# Binder side chains against an EthD family reductase, variant by variant

The residue that gives this site its character is a methionine in a target loop: four side chains of the starting binder crowd against it. The target is an EthD family reductase from Actinomycetes, and the binder is a 69-residue minibinder. Structures and outcomes alike are computed: the changes in binding below are predictions, and nobody has measured them.

Target sequence: MSKKILTVFTEPVSPEREAEFDKWYSETHVPDVTAIPGVLSVRRFKLPDAEATGAGLADGRRYLAIYELDVDDTRKLDEEMTARITDGRFSMSDALTMDPAPVTVYWDEIPLP

Starting binder sequence: MKKIKFPPMYVAYEALRVKNEPEKLGKEELKRLLRYFKRVAEYSDDPEQREIAKAAVEKIKELLKKLDQ

This is the structural model for those sequences.
């Protein structure tokens, strides 16, 4: 078993569409991604009050999704997500800003004693 | 010289928006996508992404010309 996580930093396209973005992410996007074998679970986080924590933490992206993964090769997961975008199994939303584009990073687990 | 990784899913998503639903993209979004795909074409470490981006750039230039007529 090879434990990893994927972190995804995102932002809504505008304050007016933030609720739309959040609803789509939780109710559509998360189920779509977790349907892929090897994606075990996801937790979503939002920066507390942007005025208190500063916009620069994730380079202006206030939303973080952390996916727990059991995969040997993250390239295969990238390929599957790309395929599902392409064939319509992922339903994307234009309430997600692409300016700046989301930041995605894979992390290997460092086991603790 | 410096190549970087672009998330494959989001490159594909943006490319599909240009290819399949260009009528939903306004002028400002097309300008942003032009800058985005120029960066992918120049800096992506993935040859396939660079080719996708080059095609998207040409399509977007065509769309922008139609809007400026």
């Amino acid at each position: 078993m090879s434990k990893k996580i994927l972190t995804v930093f995102t932002e809504p396209v505008s304050p007016e569409r933030e609720a739309e973005f959040d609803k789509w992410y939780s109710e559509t996007h998360v189920p779509d991604v977790t349907a892929i074998p090897g994606v075990l679970s996801v937790r979503r986080f939002k920066l507390p009050d942007a005025e208190a924590t500063g916009a620069g933490l994730a380079d202006g992206r206030r939303y973080l999704a952390i996916y727990e993964l059991d995969v040997d090769d993250t390239r295969k997961l990238d390929e599957e997500m790309t395929a599902r975008i392409t064939d319509g199994r992922f339903s994307m939303s234009d309430a997600l800003t692409m300016d700046p584009a989301p930041v995605t990073v894979y992390w290997d687990e460092i086991p603790l004693p | 010289m410096k190549k970087i990784k672009f998330p494959p899913m989001y490159v594909a998503y943006e490319a599909l928006r240009v290819k399949n639903e260009p009528e939903k993209l306004g002028k400002e979004e097309l300008k942003r996508l032009l800058r985005y795909f120029k960066r992918v074409a120049e800096y992506s470490d993935d040859p396939e992404q660079r080719e996708i981006a080059k095609a998207a750039v040409e399509k977007i230039k065509e769309l922008l010309k139609k809007l400026d007529q």

That methionine is target M98. In the starting model, binder Y10, Y13 and E14 (helix 1) and R32 (helix 2) all pack against it. Further along helix 1, M9 sits against target M81, I85 and F90, and L16 against I85 and T86. P7, in the loop before the helix, rests on T104, and P8 on D78. Each variant below is built on the running best, meaning the best design up to that point.

## 1. P8E + Y10F + L16K + R32K

With P8E + Y10F + L16K + R32K in place, predicted binding falls sharply. The running best stays as it was. E8 leaves target D78 for T82, and F10 gives up T104 while picking up L96. K16 trades packing on I85 and T86 for a hydrogen bond to the backbone of T86. K32 keeps D99 but loses M98 and the hydrogen bond to its backbone. A likely factor is the lost grip on M98 from helix 2, though four replacements arrive together and none can be singled out.

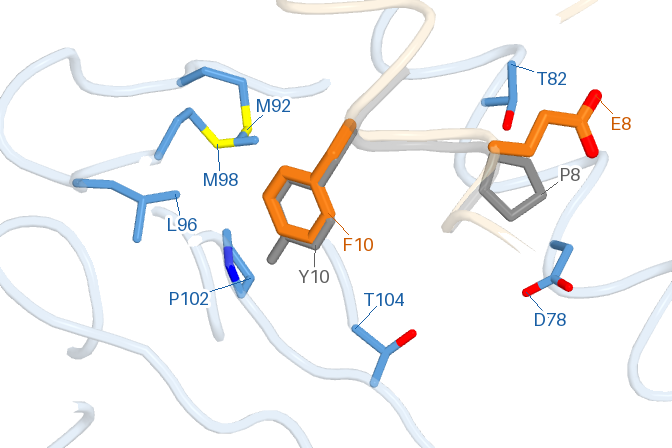
Close-up of Y10F and P8E, old side chains gray and new ones orange, with target residues including D78, T82, M98 and T104 in blue. In every panel, a dashed line is a polar contact in that particular model; only those that persist from model to model count as bonds in the text.

## 2. M9V + E14A + L16A + R32F

Relative to the running best, M9V + E14A + L16A + R32F is predicted to weaken the association with the target, by a plain margin. None of it is carried forward. V9 still reaches M81 and I85 but no longer F90, A14 only grazes M98, and A16 has no lasting contact. F32 keeps packing on M98 and D99 without the hydrogen bond to the M98 backbone. Three of the four side chains are now smaller, so the probable cause is lost contact area, which new touches from Y10 on L96 and Y36 on M98 don't make up.

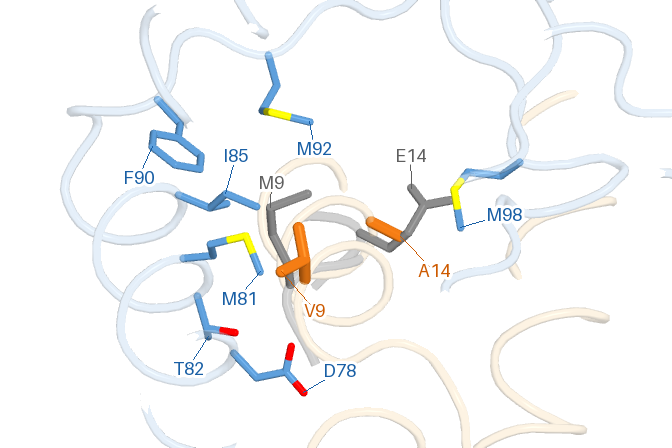
Close-up of M9V and E14A, with target residues including M81, I85, F90 and M98.

## 3. M9S + A12Q + E14K

M9S + A12Q + E14K in the binder: likely a much poorer binder than the running best, which is kept. The model doesn't settle on a trustworthy placement, so there are no new contacts to read. What was there before is clear enough: M9 on M81, I85 and F90, A12 lightly against T82 and I85, E14 on M98. Swapping a greasy methionine for a small polar serine plausibly hurts at such a nonpolar patch, but the other two replacements may share the blame.

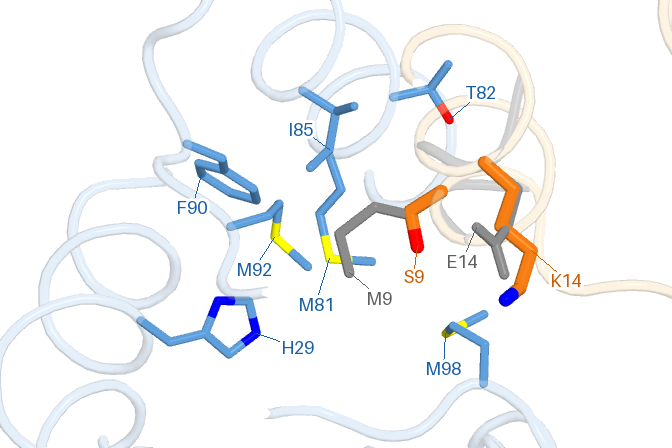
Close-up of M9S and E14K, the variant laid onto the earlier design's pose, with target residues including M81, I85, F90 and M98.

## 4. P8V + Y10H + R32K

Of the two, the running best and the P8V + Y10H + R32K variant, the better predicted binder of the target is the running best, by a plain margin. It carries on unchanged. V8 keeps D78 and adds T82. H10 holds M98 and P102 and gains L96, but drops T104. K32 forms a salt bridge with D99, yet loses both its packing on M98 and the hydrogen bond to that residue's backbone. The charge pairing evidently doesn't rescue the set. The contacts show gains as well as losses, so they explain the result only in part.

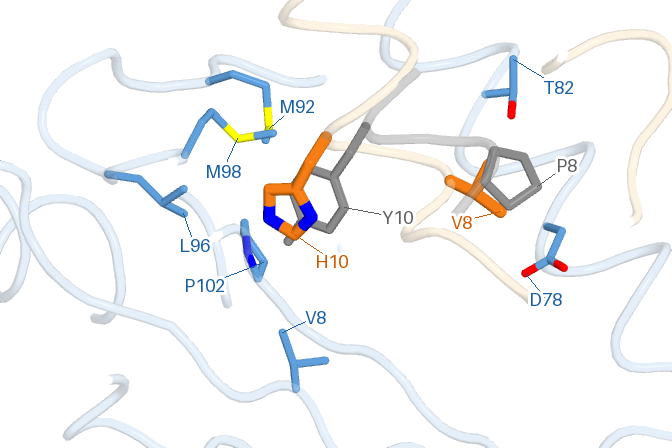
Close-up of Y10H and P8V, with target residues including D78, T82, L96, M98 and P102.

## 5. P8Y + M9P + Y13F

In simulations of the complex with the target, the P8Y + M9P + Y13F variant is predicted to bind far less favorably than the running best, so the running best stands. Again the modelled placement is too uncertain to interpret. Beforehand, Y13 packs on I85, M92 and M98 and its side chain hydrogen-bonds to the backbone of S93. Phenylalanine has no hydroxyl, so it cannot keep that bond. Proline inside a helix is also a known risk, and the two effects can't be separated here.

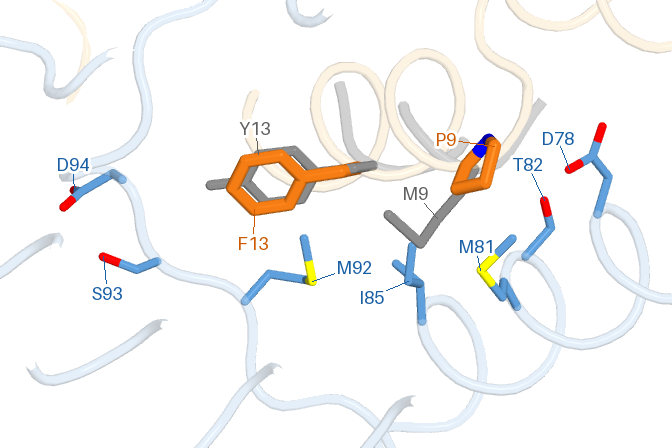
Close-up of M9P and Y13F, with target residues including M81, I85, M92 and S93.

## 6. K5H + P7A + M9W + E48K

Carrying K5H + P7A + M9W + E48K, the binder is probably a stronger binder than the running best, by a plain margin. All four replacements are carried forward. W9 spans D78, M81, T82, I85 and T104, and its backbone hydrogen-bonds to T82; only F90 is lost. A7 stays on T104, H5 grazes D78 and T104, and K48 touches nothing. There are costs: R32 loses M98 and its hydrogen bond there, and E29 comes near the like-charged D94. The broad aromatic surface of tryptophan is the likeliest source of the gain, though no variant tests it alone.

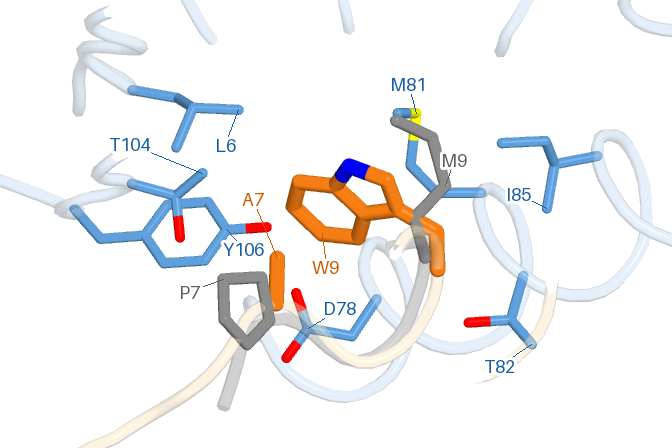
Close-up of M9W and P7A, with target residues including D78, M81, T82, I85 and T104.

## 7. A12V + Y13V + E14K

With A12V + Y13V + E14K in place, predicted binding falls a long way, and the running best is retained. No reliable pose emerges. In the running best, Y13 packs on I85 and M92, E14 on M98, and A12 lies lightly against T82 and T86. Valine is much smaller than tyrosine and has no ring, which may leave the I85 and M92 surface poorly covered. The neighbouring replacements could matter as well.

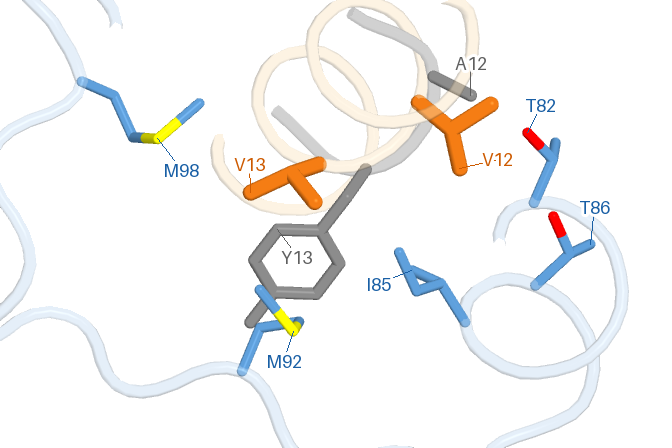
Close-up of Y13V and A12V, with target residues including T82, I85, T86 and M92.

## 8. W9K + R32Y

Relative to the running best, W9K + R32Y is predicted to weaken the association with the target greatly. Neither replacement is kept. The variant has no dependable modelled placement. W9 had been the broadest contact in the interface, and R32 was packing on D99. Lysine puts a charge where a large aromatic ring lay against M81 and I85, a probable reason for the drop, with R32Y as a possible accomplice.

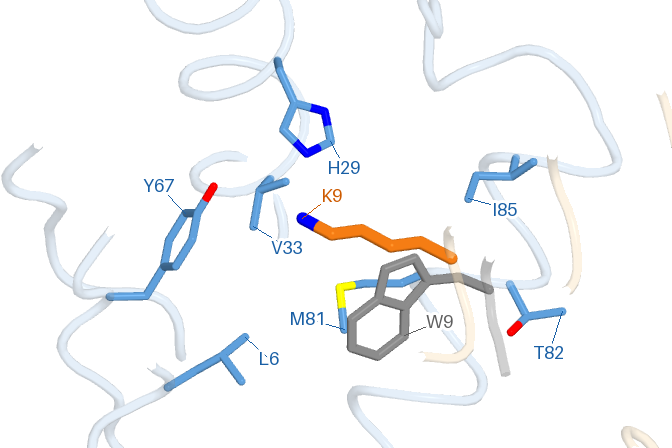
Close-up of W9K, with target residues including M81, T82 and I85.

## 9. A7G + Y10N

A7G + Y10N in the binder: likely a far poorer binder than the running best, which remains in place. G7 loses T104. N10 keeps M98 and gains a hydrogen bond to the backbone of P102, but no longer packs on L96 or P102. The whole pose shifts, and W9 loses both D78 and its backbone hydrogen bond to T82. Asparagine is small and polar, so one new hydrogen bond probably can't replace the aromatic packing.

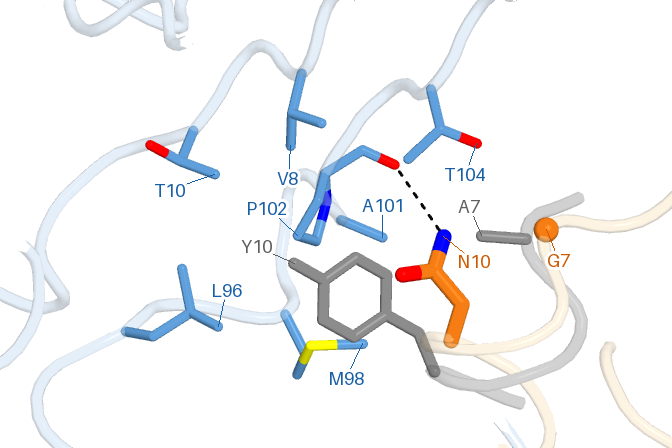
Close-up of Y10N and A7G, with target residues including L96, M98, P102 and T104.

## 10. Y13H + E14S + L33H + R35W

Of the two, the running best and the Y13H + E14S + L33H + R35W variant, the better predicted binder of the target is the running best, by a large margin. It goes forward untouched. H13 drops I85, and S14 and H33 merely graze M98, which Y10 also leaves. W35 still packs on D99 but cannot form the salt bridge R35 had. R17 gains one with D94, and Y10 gains V8 and T104. The thinner cover over M98 is a reasonable suspect, with the lost charge pairing beside it.

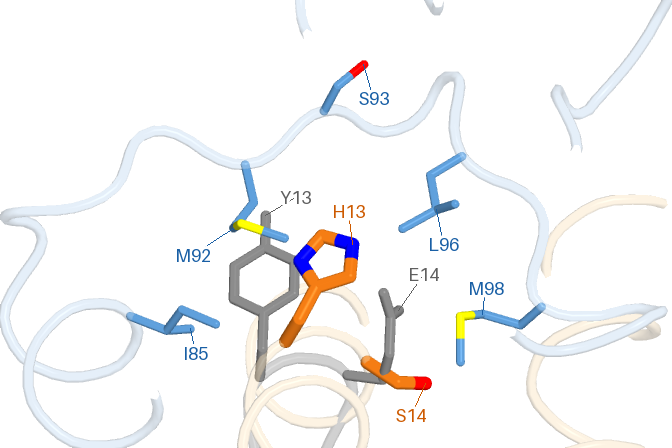
Close-up of Y13H and E14S, with target residues including I85, M92 and M98.

## 11. E14G + L16K

In simulations of the complex with the target, the E14G + L16K variant is predicted to bind more favorably than the running best, by a plain margin. Both replacements are carried forward. G14 gives up M98. K16 swaps packing on T86 for side-chain hydrogen bonds to the backbone of I85 and T86. W9 adds L6, Y10 adds V8 and T104, and E29 is no longer close to D94. The new polar contacts at K16 may help, but L16K also appears in the losing first set, so it isn't sufficient by itself.

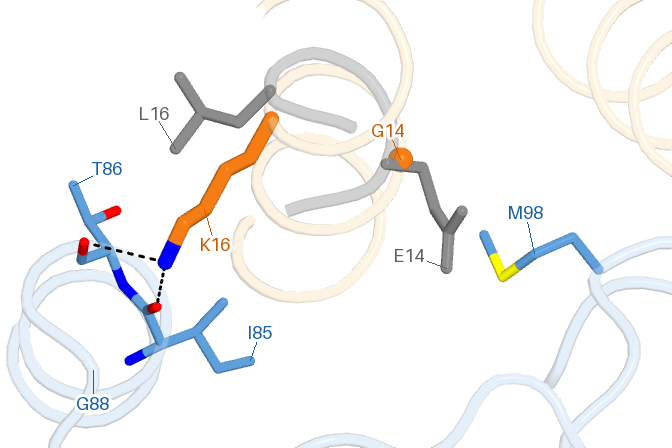
Close-up of L16K and E14G, with target residues I85, T86, G88 and M98.

## 12. P22G + P47E + V57I

Carrying P22G + P47E + V57I, the binder is probably no different a binder from the running best, which is left as it is. None of the three positions touches the target before or after, which fits a flat result.

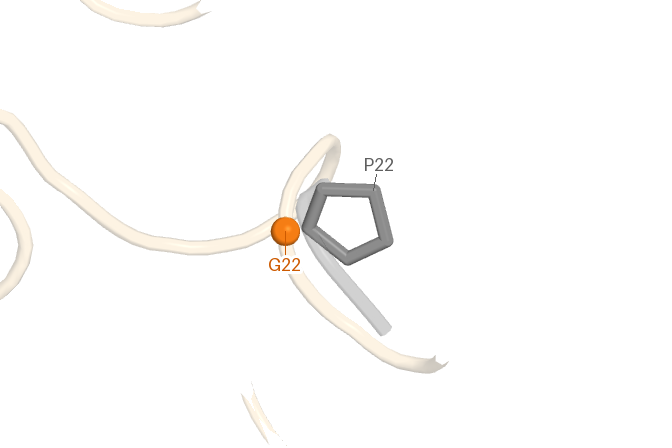
Close-up of P22G, with no target residue near enough to be drawn.

## 13. Y10W + R17S

With Y10W + R17S in place, predicted binding falls heavily, and neither replacement is kept. W10 holds V8, L96 and P102, adds M92, and exchanges packing on T104 for a hydrogen bond to it. S17 loses a faint touch on D94, and R32 loses V13. On paper that is nearly an even trade, so the contacts don't account for so large a drop. Tryptophan's extra bulk may fit poorly here.

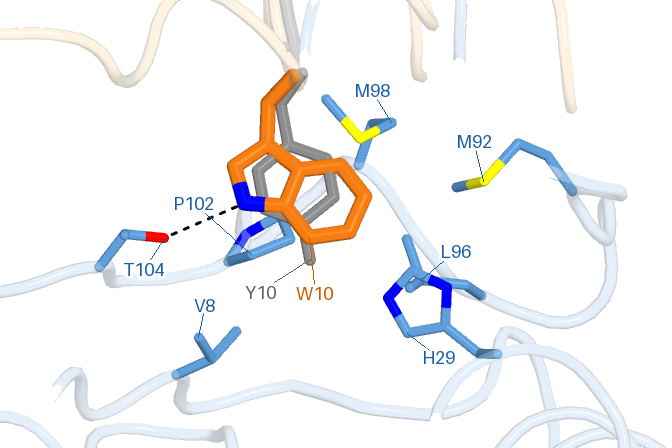
Close-up of Y10W, with target residues including V8, M92, L96, P102 and T104.

## 14. A7L + E29A

Relative to the running best, A7L + E29A is predicted to weaken the association with the target severely. The running best is unchanged. The model offers no pose worth reading. A7 had packed on T104, while E29 only brushed V13. Leucine is considerably larger than alanine, so crowding beside T104 is a plausible guess, no more.

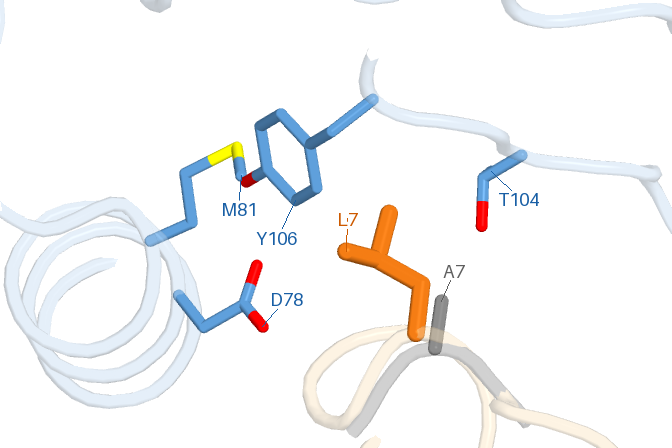
Close-up of A7L, with target residues D78, M81, T104 and Y106.

## 15. K31E + P47E

K31E + P47E in the binder: likely on par with the running best, which stays. Both positions are away from the target in both models. Even reversing a charge at position 31 makes no predicted difference.

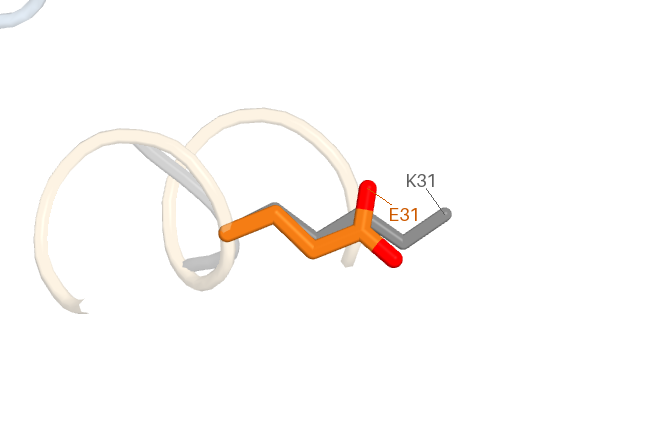
Close-up of K31E, with no target residue near enough to be drawn.

## 16. H5R + Y10W + E29V + Y36M

Of the two, the running best and the H5R + Y10W + E29V + Y36M variant, the better predicted binder of the target is the running best, by a wide margin. Nothing is carried forward. R5 gains a salt bridge with D78 and hydrogen bonds to T104. Against that, W10 loses V8 and T104 while gaining M98, M36 only skims M98 and A101, and W9 loses L6. Weaker packing at several places probably outweighs the new polar contacts.

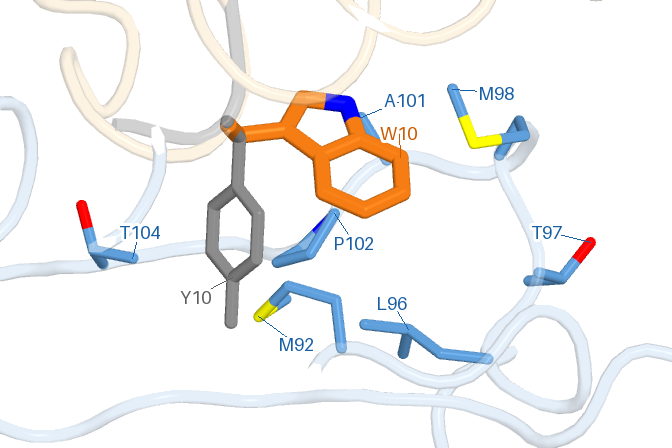
Close-up of Y10W, with target residues including L96, M98, P102 and T104.

## 17. M1S + K3R + K19F

In simulations of the complex with the target, the M1S + K3R + K19F variant is predicted to bind more favorably than the running best, by a plain margin. All three replacements are carried forward. None of these positions touches the target before or after, so the contacts leave the gain unexplained.

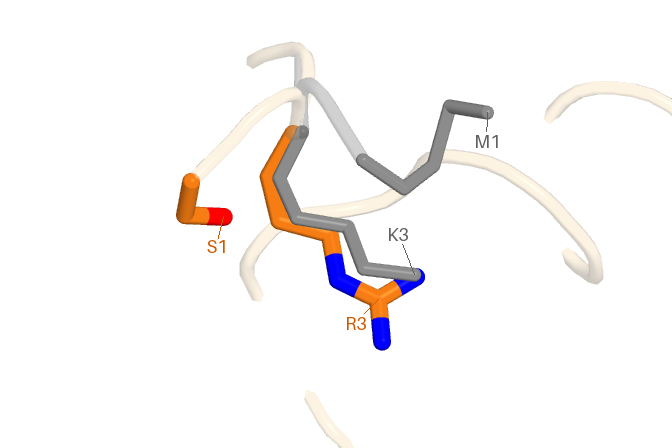
Close-up of M1S and K3R, the old binder laid onto the new pose, with no target residue near enough to be drawn.

## 18. K16F + E29F + L33I

Carrying K16F + E29F + L33I, the binder is probably a weaker binder than the running best, by a plain margin, and the running best stands. F16 packs on T86 but loses the hydrogen bonds to the backbone of I85 and T86. F29 moves onto D94, I33 stays on M98, and Y13 loses its hydrogen bond to the backbone of S93. Lost polar contacts are the likely reason, despite new ones from R17 to D94 and R32 to the V13 backbone.

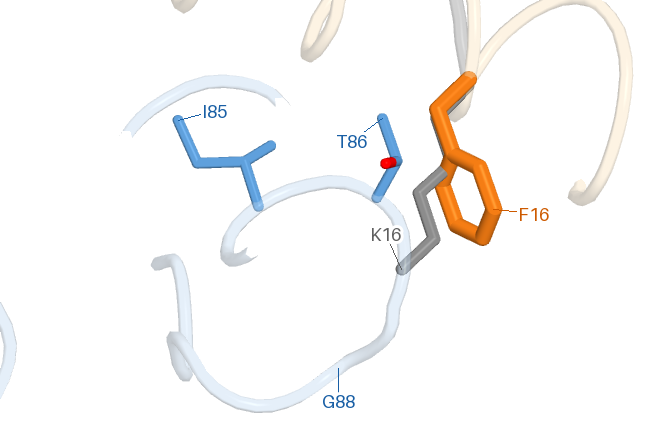
Close-up of K16F, with target residues I85, T86 and G88.

## The best design and what this target wants

The overall best is the variant from trial 17, predicted to bind far better than the starting design.

Final binder sequence: SKRIHFAPWYVAYGAKRVFNEPEKLGKEELKRLLRYFKRVAEYSDDPKQREIAKAAVEKIKELLKKLDQ

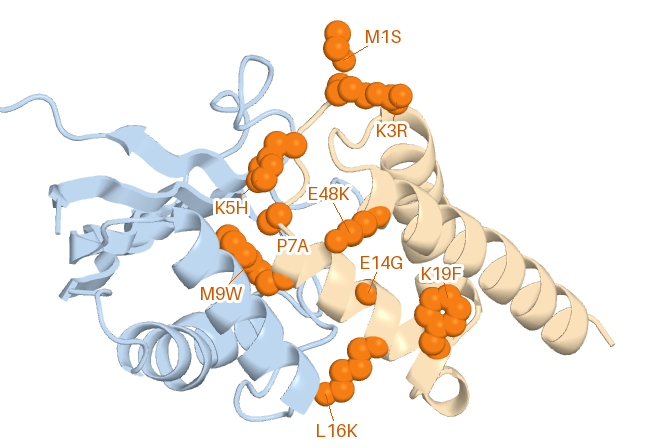
The whole final complex, target pale blue and binder pale orange, with side chains that differ from the start as orange spheres.

The predictions favor a binder whose first helix carries most of the interface. Position 9 wants a large hydrophobic side chain against M81 and I85: tryptophan sits in the best design, while valine, serine, proline and lysine all appear in losing sets. Position 10 favors tyrosine, spanning V8, L96, M98, P102 and T104; phenylalanine, histidine, asparagine and tryptophan all come with losses. Tyrosine also looks best at 13, where it packs on I85, M92 and M98 and bonds to the S93 backbone.

Near T104, position 7 seems to want something compact: proline and alanine serve, while glycine and leucine sit in losing sets. Proline at 8 is best left alone. At 16, lysine bonding to the I85 and T86 backbone suits the final design, although it doesn't save the first set.

On helix 2, keep R32 and R35 beside the acidic D99, and L33 and Y36 against M98. Avoid shrinking or charging the side chains that cover the nonpolar patches, and don't count on a new salt bridge to pay for lost packing. Most of these lessons come from combined replacements, so they are leanings. Positions away from the target are mostly neutral, yet trial 17 shows they can still shift the prediction.